# Designing a helical minibinder against lysozyme

Lysozyme target: MSLIANIKENEGFCGEIYEDTRGYKTIGYGFLVAALSKNELALNGGKVEPMSREAADQILELKLKKLKPRVFEAFAWLQDKPQNVQDVVIEMCYQMGVVKVQKFVTTLHHIRMGEYEKAITNGLRSLWAQQTPNRAKKVLNGLLAKH

Starting binder, 94 residues: SEEEKIRELKELRELFKEAVKVFISSLKRIRERFEKIKKDLEKVIKSGSSSSSSSLESIFYQYDDAISDLEETFKFLKSFLKENKEEMKEILKQ

Modelled complex:
């Protein structure tokens, strides 16, 4: 399953503004309303709400296009890894941001070394895994996927 | 064996160095975030603009997020140091 398909499945689509667990306005595939750019809003007619599924798809593609270079800049070693490993780190960065993922020092060390089972065990100890256990398990188990 | 212990301790040292590096770079970034928040607030105060409620909402979001970033940065280092300490204890038990 592709990175985009995984994100859509894990985030779900919502065309109306809702509050995330921290009280922040959210829409689409987990988009913070405050983080929507003018170019992204233009894809939905210059407005946040209602957001069409078609606009959300296009916005997600733009967000990933901007995110991937930042991920590889932060984790240059990732370029040498199989696609399934790259997708795990990119999806973690999509959910939490590059800055929070950089704090997964031990997990990232295990990923870099190809020690994927240790990476999963360590990553599942995180606050991220405590707060979203089903998603964290699904994402981290991608390290063991055949590609 | 003593050779395996030394190798594991060297690995922990490298993880420790990386954690400190992440911590320091996070503090530098957080400082820049608060400088921007101050700048944006000064613009709202000087303008007295009727669009200021939308601008203030964005500033409040950035302020809250920067506070969370700071709290998470210290929590990260504290948690890492505790785990690192426990791992050193385990290695020394071998």
């Amino acid at each position: 399953m592709s990175l985009i398909a995984n994100i859509k499945e894990n985030e779900g689509f919502c065309g109306e503004i809702y509050e995330d667990t921290r009280g922040y306005k959210t829409i689409g595939y987990g988009f913070l309303v405050a983080a929507l750019s003018k170019n992204e809003l233009a894809l939905n007619g210059g407005k946040v709400e209602p957001m069409s599924r078609e606009a959300a798809d296009q916005i997600l593609e733009l967000k990933l296009k901007k995110l991937k270079p930042r991920v590889f800049e932060a984790f240059a070693w990732l370029q040498d890894k199989p696609q399934n490993v790259q997708d795990v780190v990119i999806e973690m960065c999509y959910q939490m941001g590059v800055v929070k993922v950089q704090k997964f020092v031990t997990t990232l060390h295990h990923i870099r070394m190809g020690e994927y089972e240790k990476a999963i065990t360590n990553g599942l100890r995180s606050l991220w895994a405590q707060q979203t256990p089903n998603r964290a398990k699904k994402v981290l188990n991608g390290l063991l996927a055949k590609h | 064996s003593e050779e395996e212990k030394i190798r594991e301790l060297k690995e922990l040292r490298e993880l420790f160095k990386e954690a400190v590096k992440v911590f320091i770079s996070s503090l530098k970034r957080i400082r820049e975030r608060f400088e921007k928040i101050k700048k944006d607030l000064e613009k709202v105060i000087k303008s007295g603009s009727s669009s200021s409620s939308s601008s203030l909402e964005s500033i409040f979001y950035q302020y809250d997020d920067a506070i969370s970033d700071l709290e998470e940065t210290f929590k990260f280092l504290k948690s890492f140091l505790k785990e690192n300490k426990e791992e050193m204890k385990e290695i020394l038990k071998q």

The site centres on a mostly helical stretch of lysozyme from Val98 to His109, where hydrophobic Val99 and Val105 sit among Lys100, Gln102 and Lys103. The target's Tyr24, Leu32 and Ala34 form a patch at one end. The binder lays two helices across this surface.

All structures and binding outcomes here are computed, and none is measured. Each design mutates the parent sequence, meaning the best binder so far, and is compared with it.

## The Tyr24 and His109 ends

The first design combines Leu15Glu, Tyr61Arg and Asp64Glu. Leu15 on helix 1 rests against the target's His109; on helix 2, Tyr61 covers the target's Tyr24 and Leu32, and Asp64 grazes Tyr24. It ranks far worse, with no reliable binding mode. Putting charges in place of hydrophobic contacts is a plausible cause.

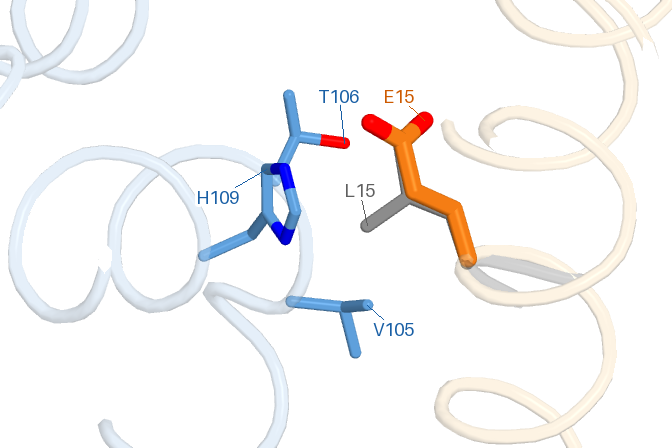
Leu15Glu, overlaid on the parent pose near Val105, Thr106 and His109, with the old side chain gray, the new one orange and target residues blue. Throughout, dashed lines are the polar contacts of just the one model drawn; some don't hold up in repeat predictions, and the text doesn't count them.

Next, Glu11Ala replaces a side chain hydrogen-bonded to the target's His109, and Tyr61Gln again replaces the ring over the Tyr24 patch. This is expected to be a much weaker binder. Ala11 loses touch with the target, while Gln61 keeps Tyr24 but not Leu32, so both ends probably loosen.

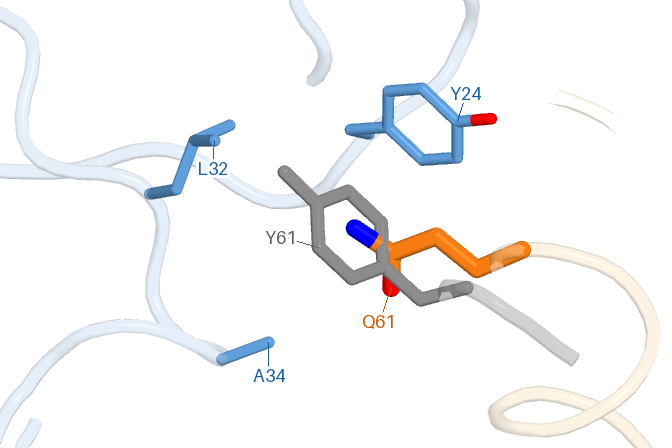
Tyr61Gln with the target's Tyr24, Leu32 and Ala34.

## Around Lys103 and Val105

Glu14Ile changes a helix 1 residue with no lasting target contact, and Phe76Trp enlarges a helix 2 ring lying against the target's Lys103 and Val105. The design ranks better and becomes the parent sequence. Ile14 only brushes the target's His109, whereas Trp76 stays against Lys103 and hydrogen-bonds to its backbone. The indole NH, which phenylalanine lacks, is the likelier explanation, though it is not tested alone.

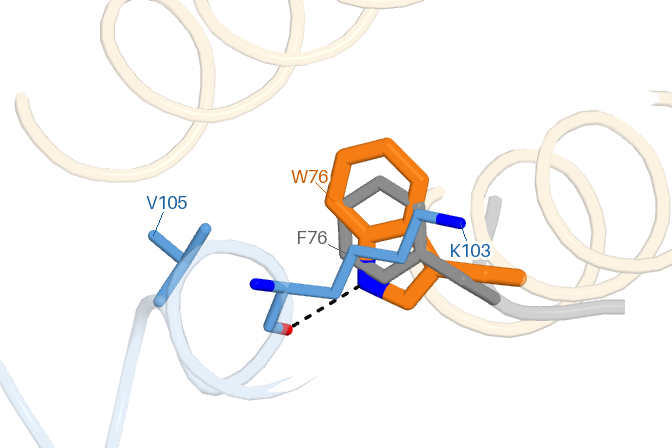
Phe76Trp beside the target's Lys103 and Val105.

Ser26Asn and Ser58Asn follow. Ser26 on helix 1 just reaches the target's Lys103, and Ser58 on helix 2 has no regular partner. A stronger binder is expected, so both carry forward. Asn26 lightly touches the target's Val99 and Lys103 and Asn58 remains free, which does little to explain the gain.

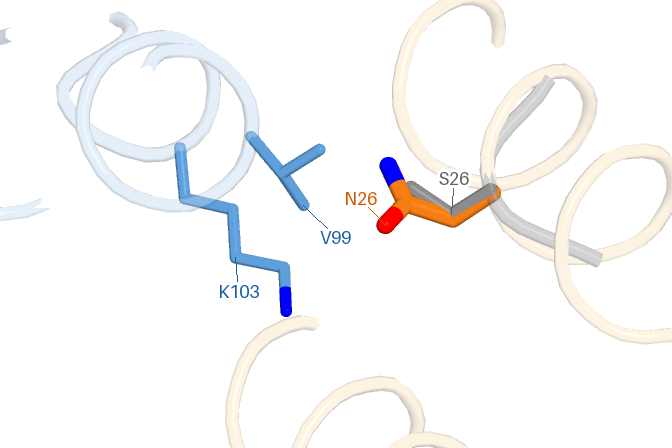
Ser26Asn near the target's Val99 and Lys103.

Asn26Gln lengthens that lightly engaged amide, while Ser50Gly alters a loop residue that makes no target contact. The ranking is essentially unchanged, and the parent sequence stays. Gln26 hydrogen-bonds to the target's Gln102 and leans on Lys103, but the binder's Val22 loses Gln102, perhaps cancelling the benefit.

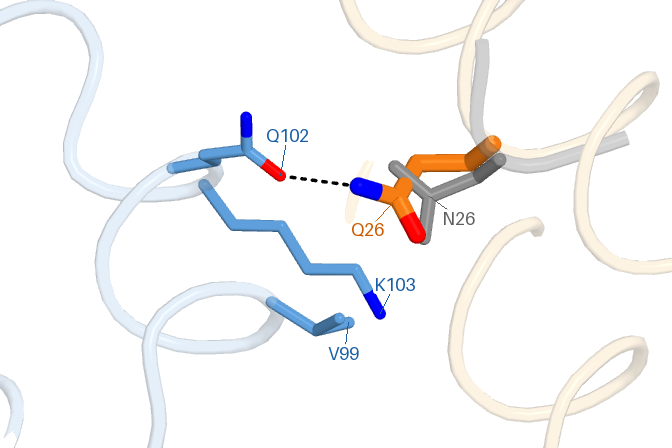
Asn26Gln among the target's Val99, Gln102 and Lys103.

Another design pairs Leu15Met with Trp76Tyr. Leu15 now touches the target's Val105, Thr106 and His109, and Trp76 holds the Lys103 backbone. It ranks much worse. The binder shifts: Tyr76 meets the target's Lys103 and Phe104 without the backbone bond, Met15 leaves Val105, and Glu11 lets go of His109. Tyrosine's hydroxyl seems a poor substitute for the indole NH, though Met15 may share the blame.

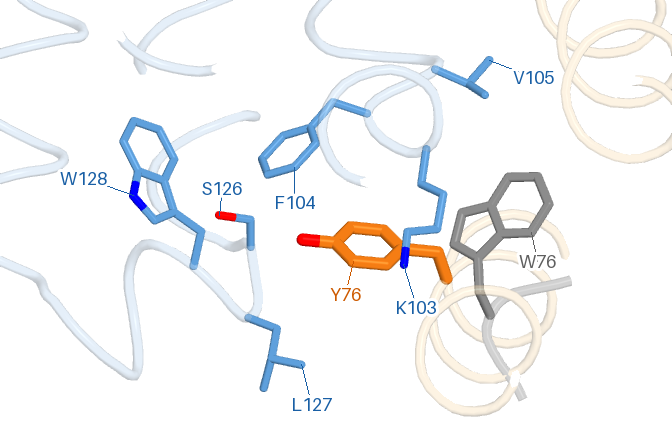
Trp76Tyr with target residues including Lys103, Phe104 and Val105.

On helix 2, Glu72Lys reverses a charge at the fringe of the target's Lys103, and Phe80Ala removes a ring resting on Val105. The expected result is a far weaker binder. Neither new residue holds the target, and the binder's Leu15 also loses Val105. Uncovering that valine and adding positive charge near lysines could both hurt.

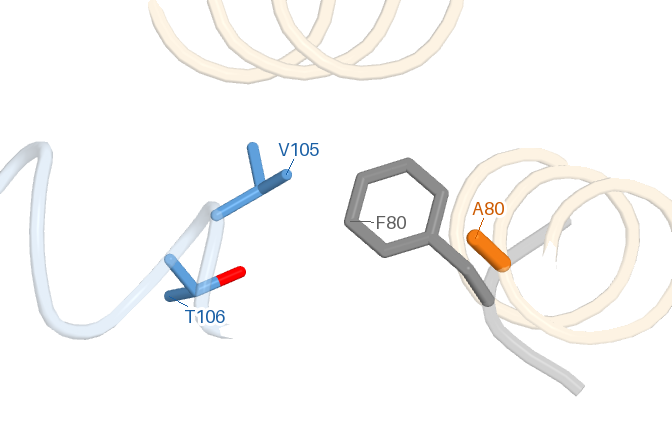
Phe80Ala next to the target's Val105 and Thr106.

## The Val99 and Gln102 patch

Helix 1 next takes Lys10Glu, Val22Ala and Arg29Ile. Lys10 has no target partner, Val22 touches the target's Gln102, and Arg29 lies against Val99. This ranks better, and all three enter the parent sequence. Glu10 stays free, and Ala22 and Ile29 keep the old partners, but the pose shifts. The binder's Ser25 now hydrogen-bonds to Gln102, and its Asn26 to the Val99 backbone. A smaller residue at 22 may let the helix settle closer, while isoleucine should suit a valine next to lysines better than arginine does.

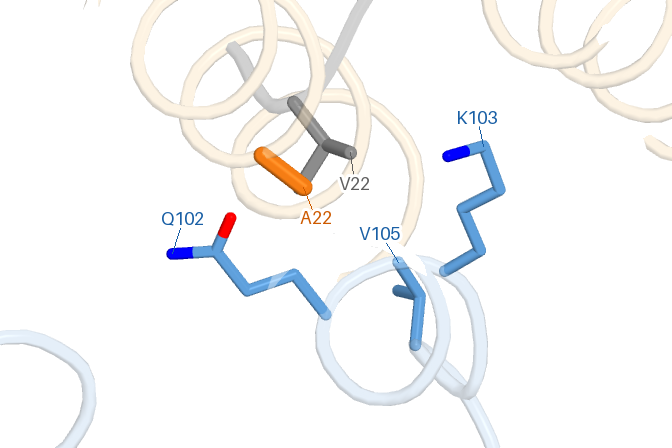
Val22Ala by the target's Gln102, Lys103 and Val105.

Ala22Met and Asn26Leu make this face more hydrophobic. Ala22 sits against the target's Gln102, and Asn26 hydrogen-bonds to Gln102, Lys103 and the Val99 backbone. The pair ranks far worse. Met22 adds the target's Val105, but Leu26 only leans on Lys103. The binder's Ser25 loses its hydrogen bond and its Asp69 loses a salt bridge, suggesting that nonpolar bulk cannot replace this polar network.

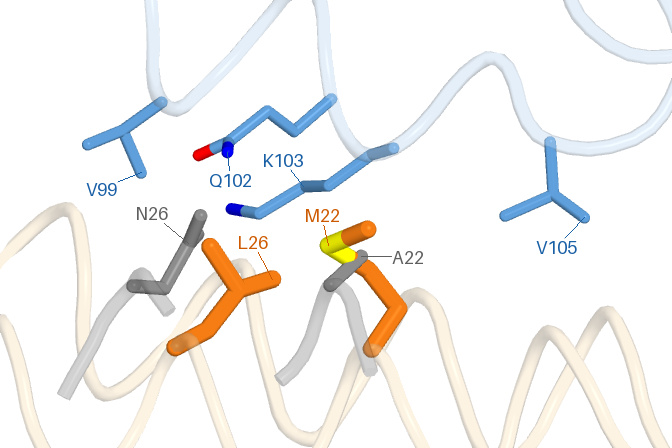
Asn26Leu and Ala22Met facing the target's Val99, Gln102, Lys103 and Val105.

Ile29Val trims a side chain on the target's Val99, and Asp69Asn neutralizes a helix 2 residue that touches Val99 and pairs with Lys100. The design is expected to bind much more weakly. Both new residues still reach Val99, but the salt bridge disappears, as does the bond from the binder's Asn26 to Lys103. The missing negative charge is a likely contributor.

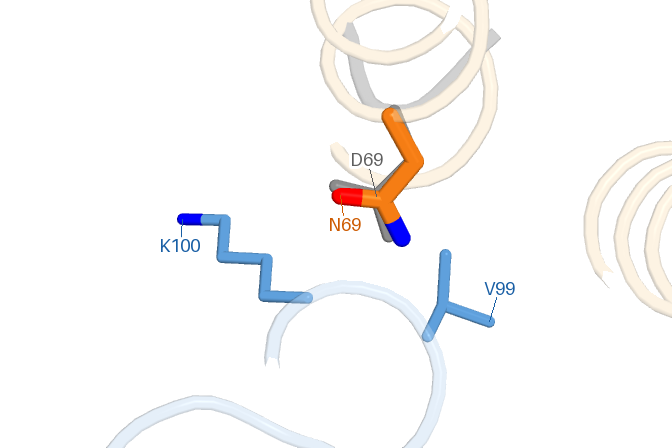
Asp69Asn beside the target's Val99 and Lys100.

## Across both helices

Glu18Arg, Glu72Thr and Thr73Lys come together. Glu18 skims the target's Val105 and Arg112, Glu72 forms a salt bridge with Lys100, and Thr73 hydrogen-bonds to Lys103. The ranking is far worse, and the binder cannot be placed with confidence. Each mutation makes it more positive opposite basic residues, so repulsion is a reasonable guess.

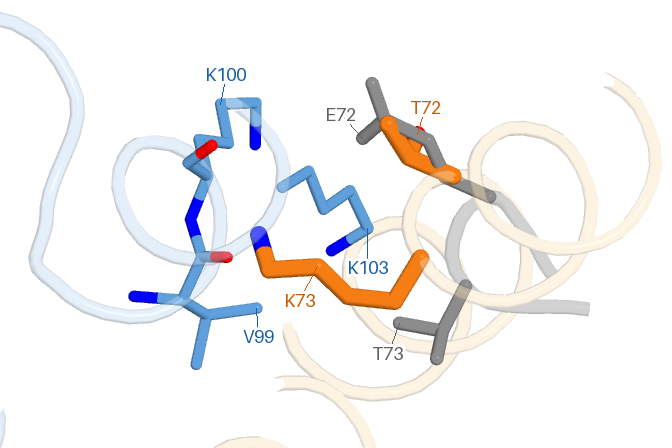
Thr73Lys and Glu72Thr, overlaid on the parent pose at the target's Val99, Lys100 and Lys103.

The next design carries Glu11Leu, Asn26Leu and Tyr61Lys. Glu11 is near the target's similarly charged Glu115, Asn26 makes its hydrogen bonds, and Tyr61 spans the target's Tyr24, Leu32 and Ala34. A much weaker binder is expected, and no dependable pose emerges. Any relief of repulsion at 11 is presumably outweighed by losing the amide and the ring.

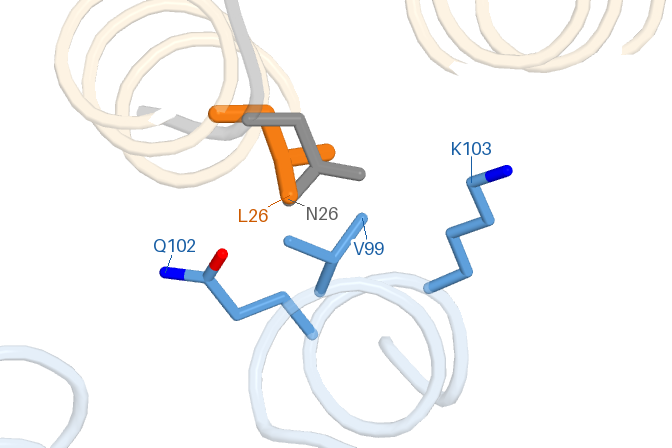
Asn26Leu with the target's Val99, Gln102 and Lys103.

Leu15Met returns, alongside Glu18Asp and Glu72Arg. Leu15 contacts the target's Thr106 and His109, Glu18 is peripheral, and Glu72 pairs with Lys100. This ranks far worse. The binder docks differently, with Met15 at the target's Gly46, Asp18 unengaged and Arg72 near the target's Arg22. Reversing the charge opposite Lys100 may make the original pose unfavorable.

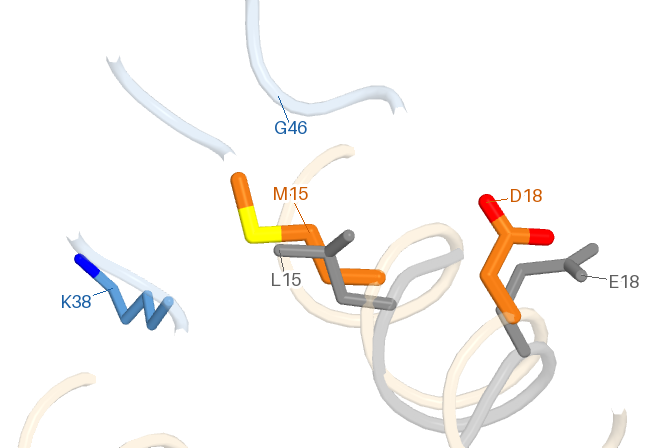
Leu15Met and Glu18Asp near the target's Lys38 and Gly46, with the parent binder overlaid on the new pose.

Leu15Trp and Ser25Gln enlarge, respectively, the residue on the target's Thr106 and His109 and the one hydrogen-bonded to Gln102. The design is expected to be far weaker as a binder. Trp15 hydrogen-bonds to Thr106 but gives up His109, and Gln25 touches Gln102 without bonding. The binder's Glu18 gains a salt bridge to Arg112, yet its Asn26 loses the Val99 backbone. The larger side chains may prop helix 1 out of position.

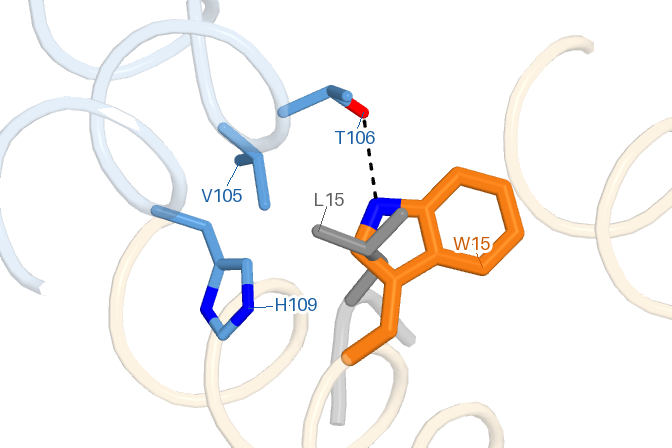
Leu15Trp at the target's Val105, Thr106 and His109.

Asn26Thr and Trp76Gln replace the residues that hydrogen-bond to the target backbone at Val99 and Lys103. The result ranks much worse, with its placement uncertain. Polarity alone seems insufficient: threonine has less reach than asparagine, and glutamine lacks the indole's broad surface.

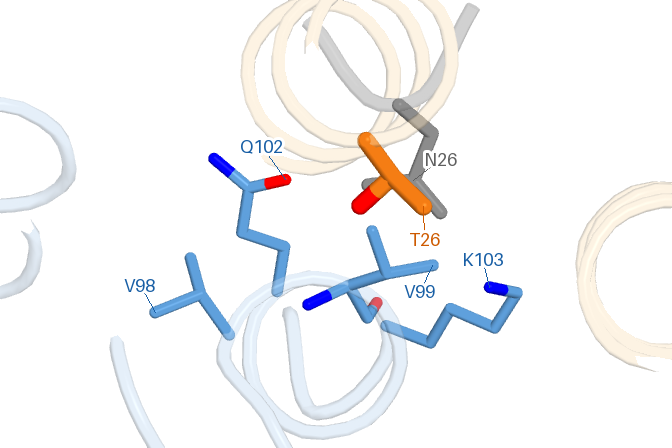
Asn26Thr, overlaid on the parent pose by the target's Val98, Val99, Gln102 and Lys103.

Leu15Ala shortens the side chain on the target's Thr106 and His109, while Gln62Trp enlarges a helix 2 residue that just reaches Ala34 and Ala35. This ranks worse. Trp62 covers both target alanines and hydrogen-bonds to the Ala34 backbone, but Ala15 loses contact and the binder's Trp76 loses its backbone bond. The gain at one end apparently fails to repay the losses elsewhere.

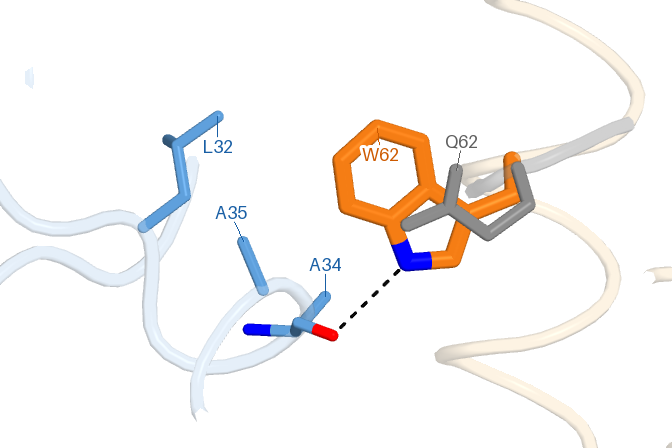
Gln62Trp against the target's Leu32, Ala34 and Ala35.

## What this lysozyme surface wants

The best design carries Lys10Glu, Glu14Ile, Val22Ala, Ser26Asn, Arg29Ile, Ser58Asn and Phe76Trp. It ranks far better than the starting binder, and its predicted interface is confident.

Final sequence: SEEEKIRELEELRILFKEAVKAFISNLKIIRERFEKIKKDLEKVIKSGSSSSSSSLENIFYQYDDAISDLEETFKWLKSFLKENKEEMKEILKQ

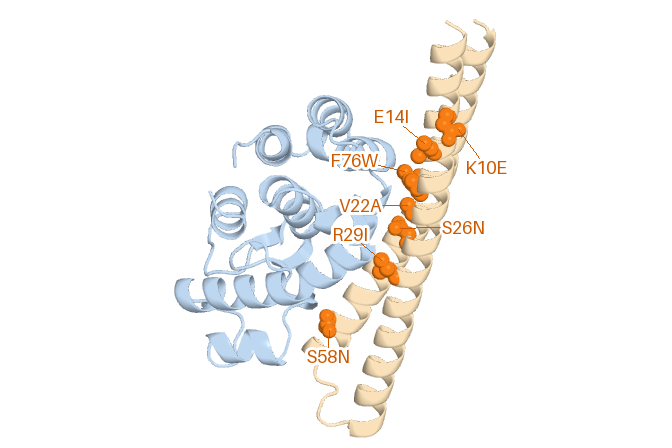
The final complex, with the target pale blue, the binder pale orange and the mutated side chains as orange spheres.

Because mutations come in groups, individual preferences are inferences. The predictions favor tryptophan at binder position 76 and an amide at 26, with asparagine bonding to the target backbone in the final pose. Small Ala22 and Ser25 suit the close approach to the target's Gln102.

They also favor hydrophobic cover: the binder's Leu15 on Thr106 and His109, Ile29 on Val99, Phe80 on Val105, and Tyr61 on the Tyr24 patch. The target's Lys100 calls for acidic residues at 69 and 72, and Lys103 for a neutral hydrogen-bonding partner such as Thr73.

The changes to avoid, by these predictions, are positive charge opposite those lysines, nonpolar residues at 26, extra bulk at 22 or 25, and replacements for Leu15 or the aromatic rings.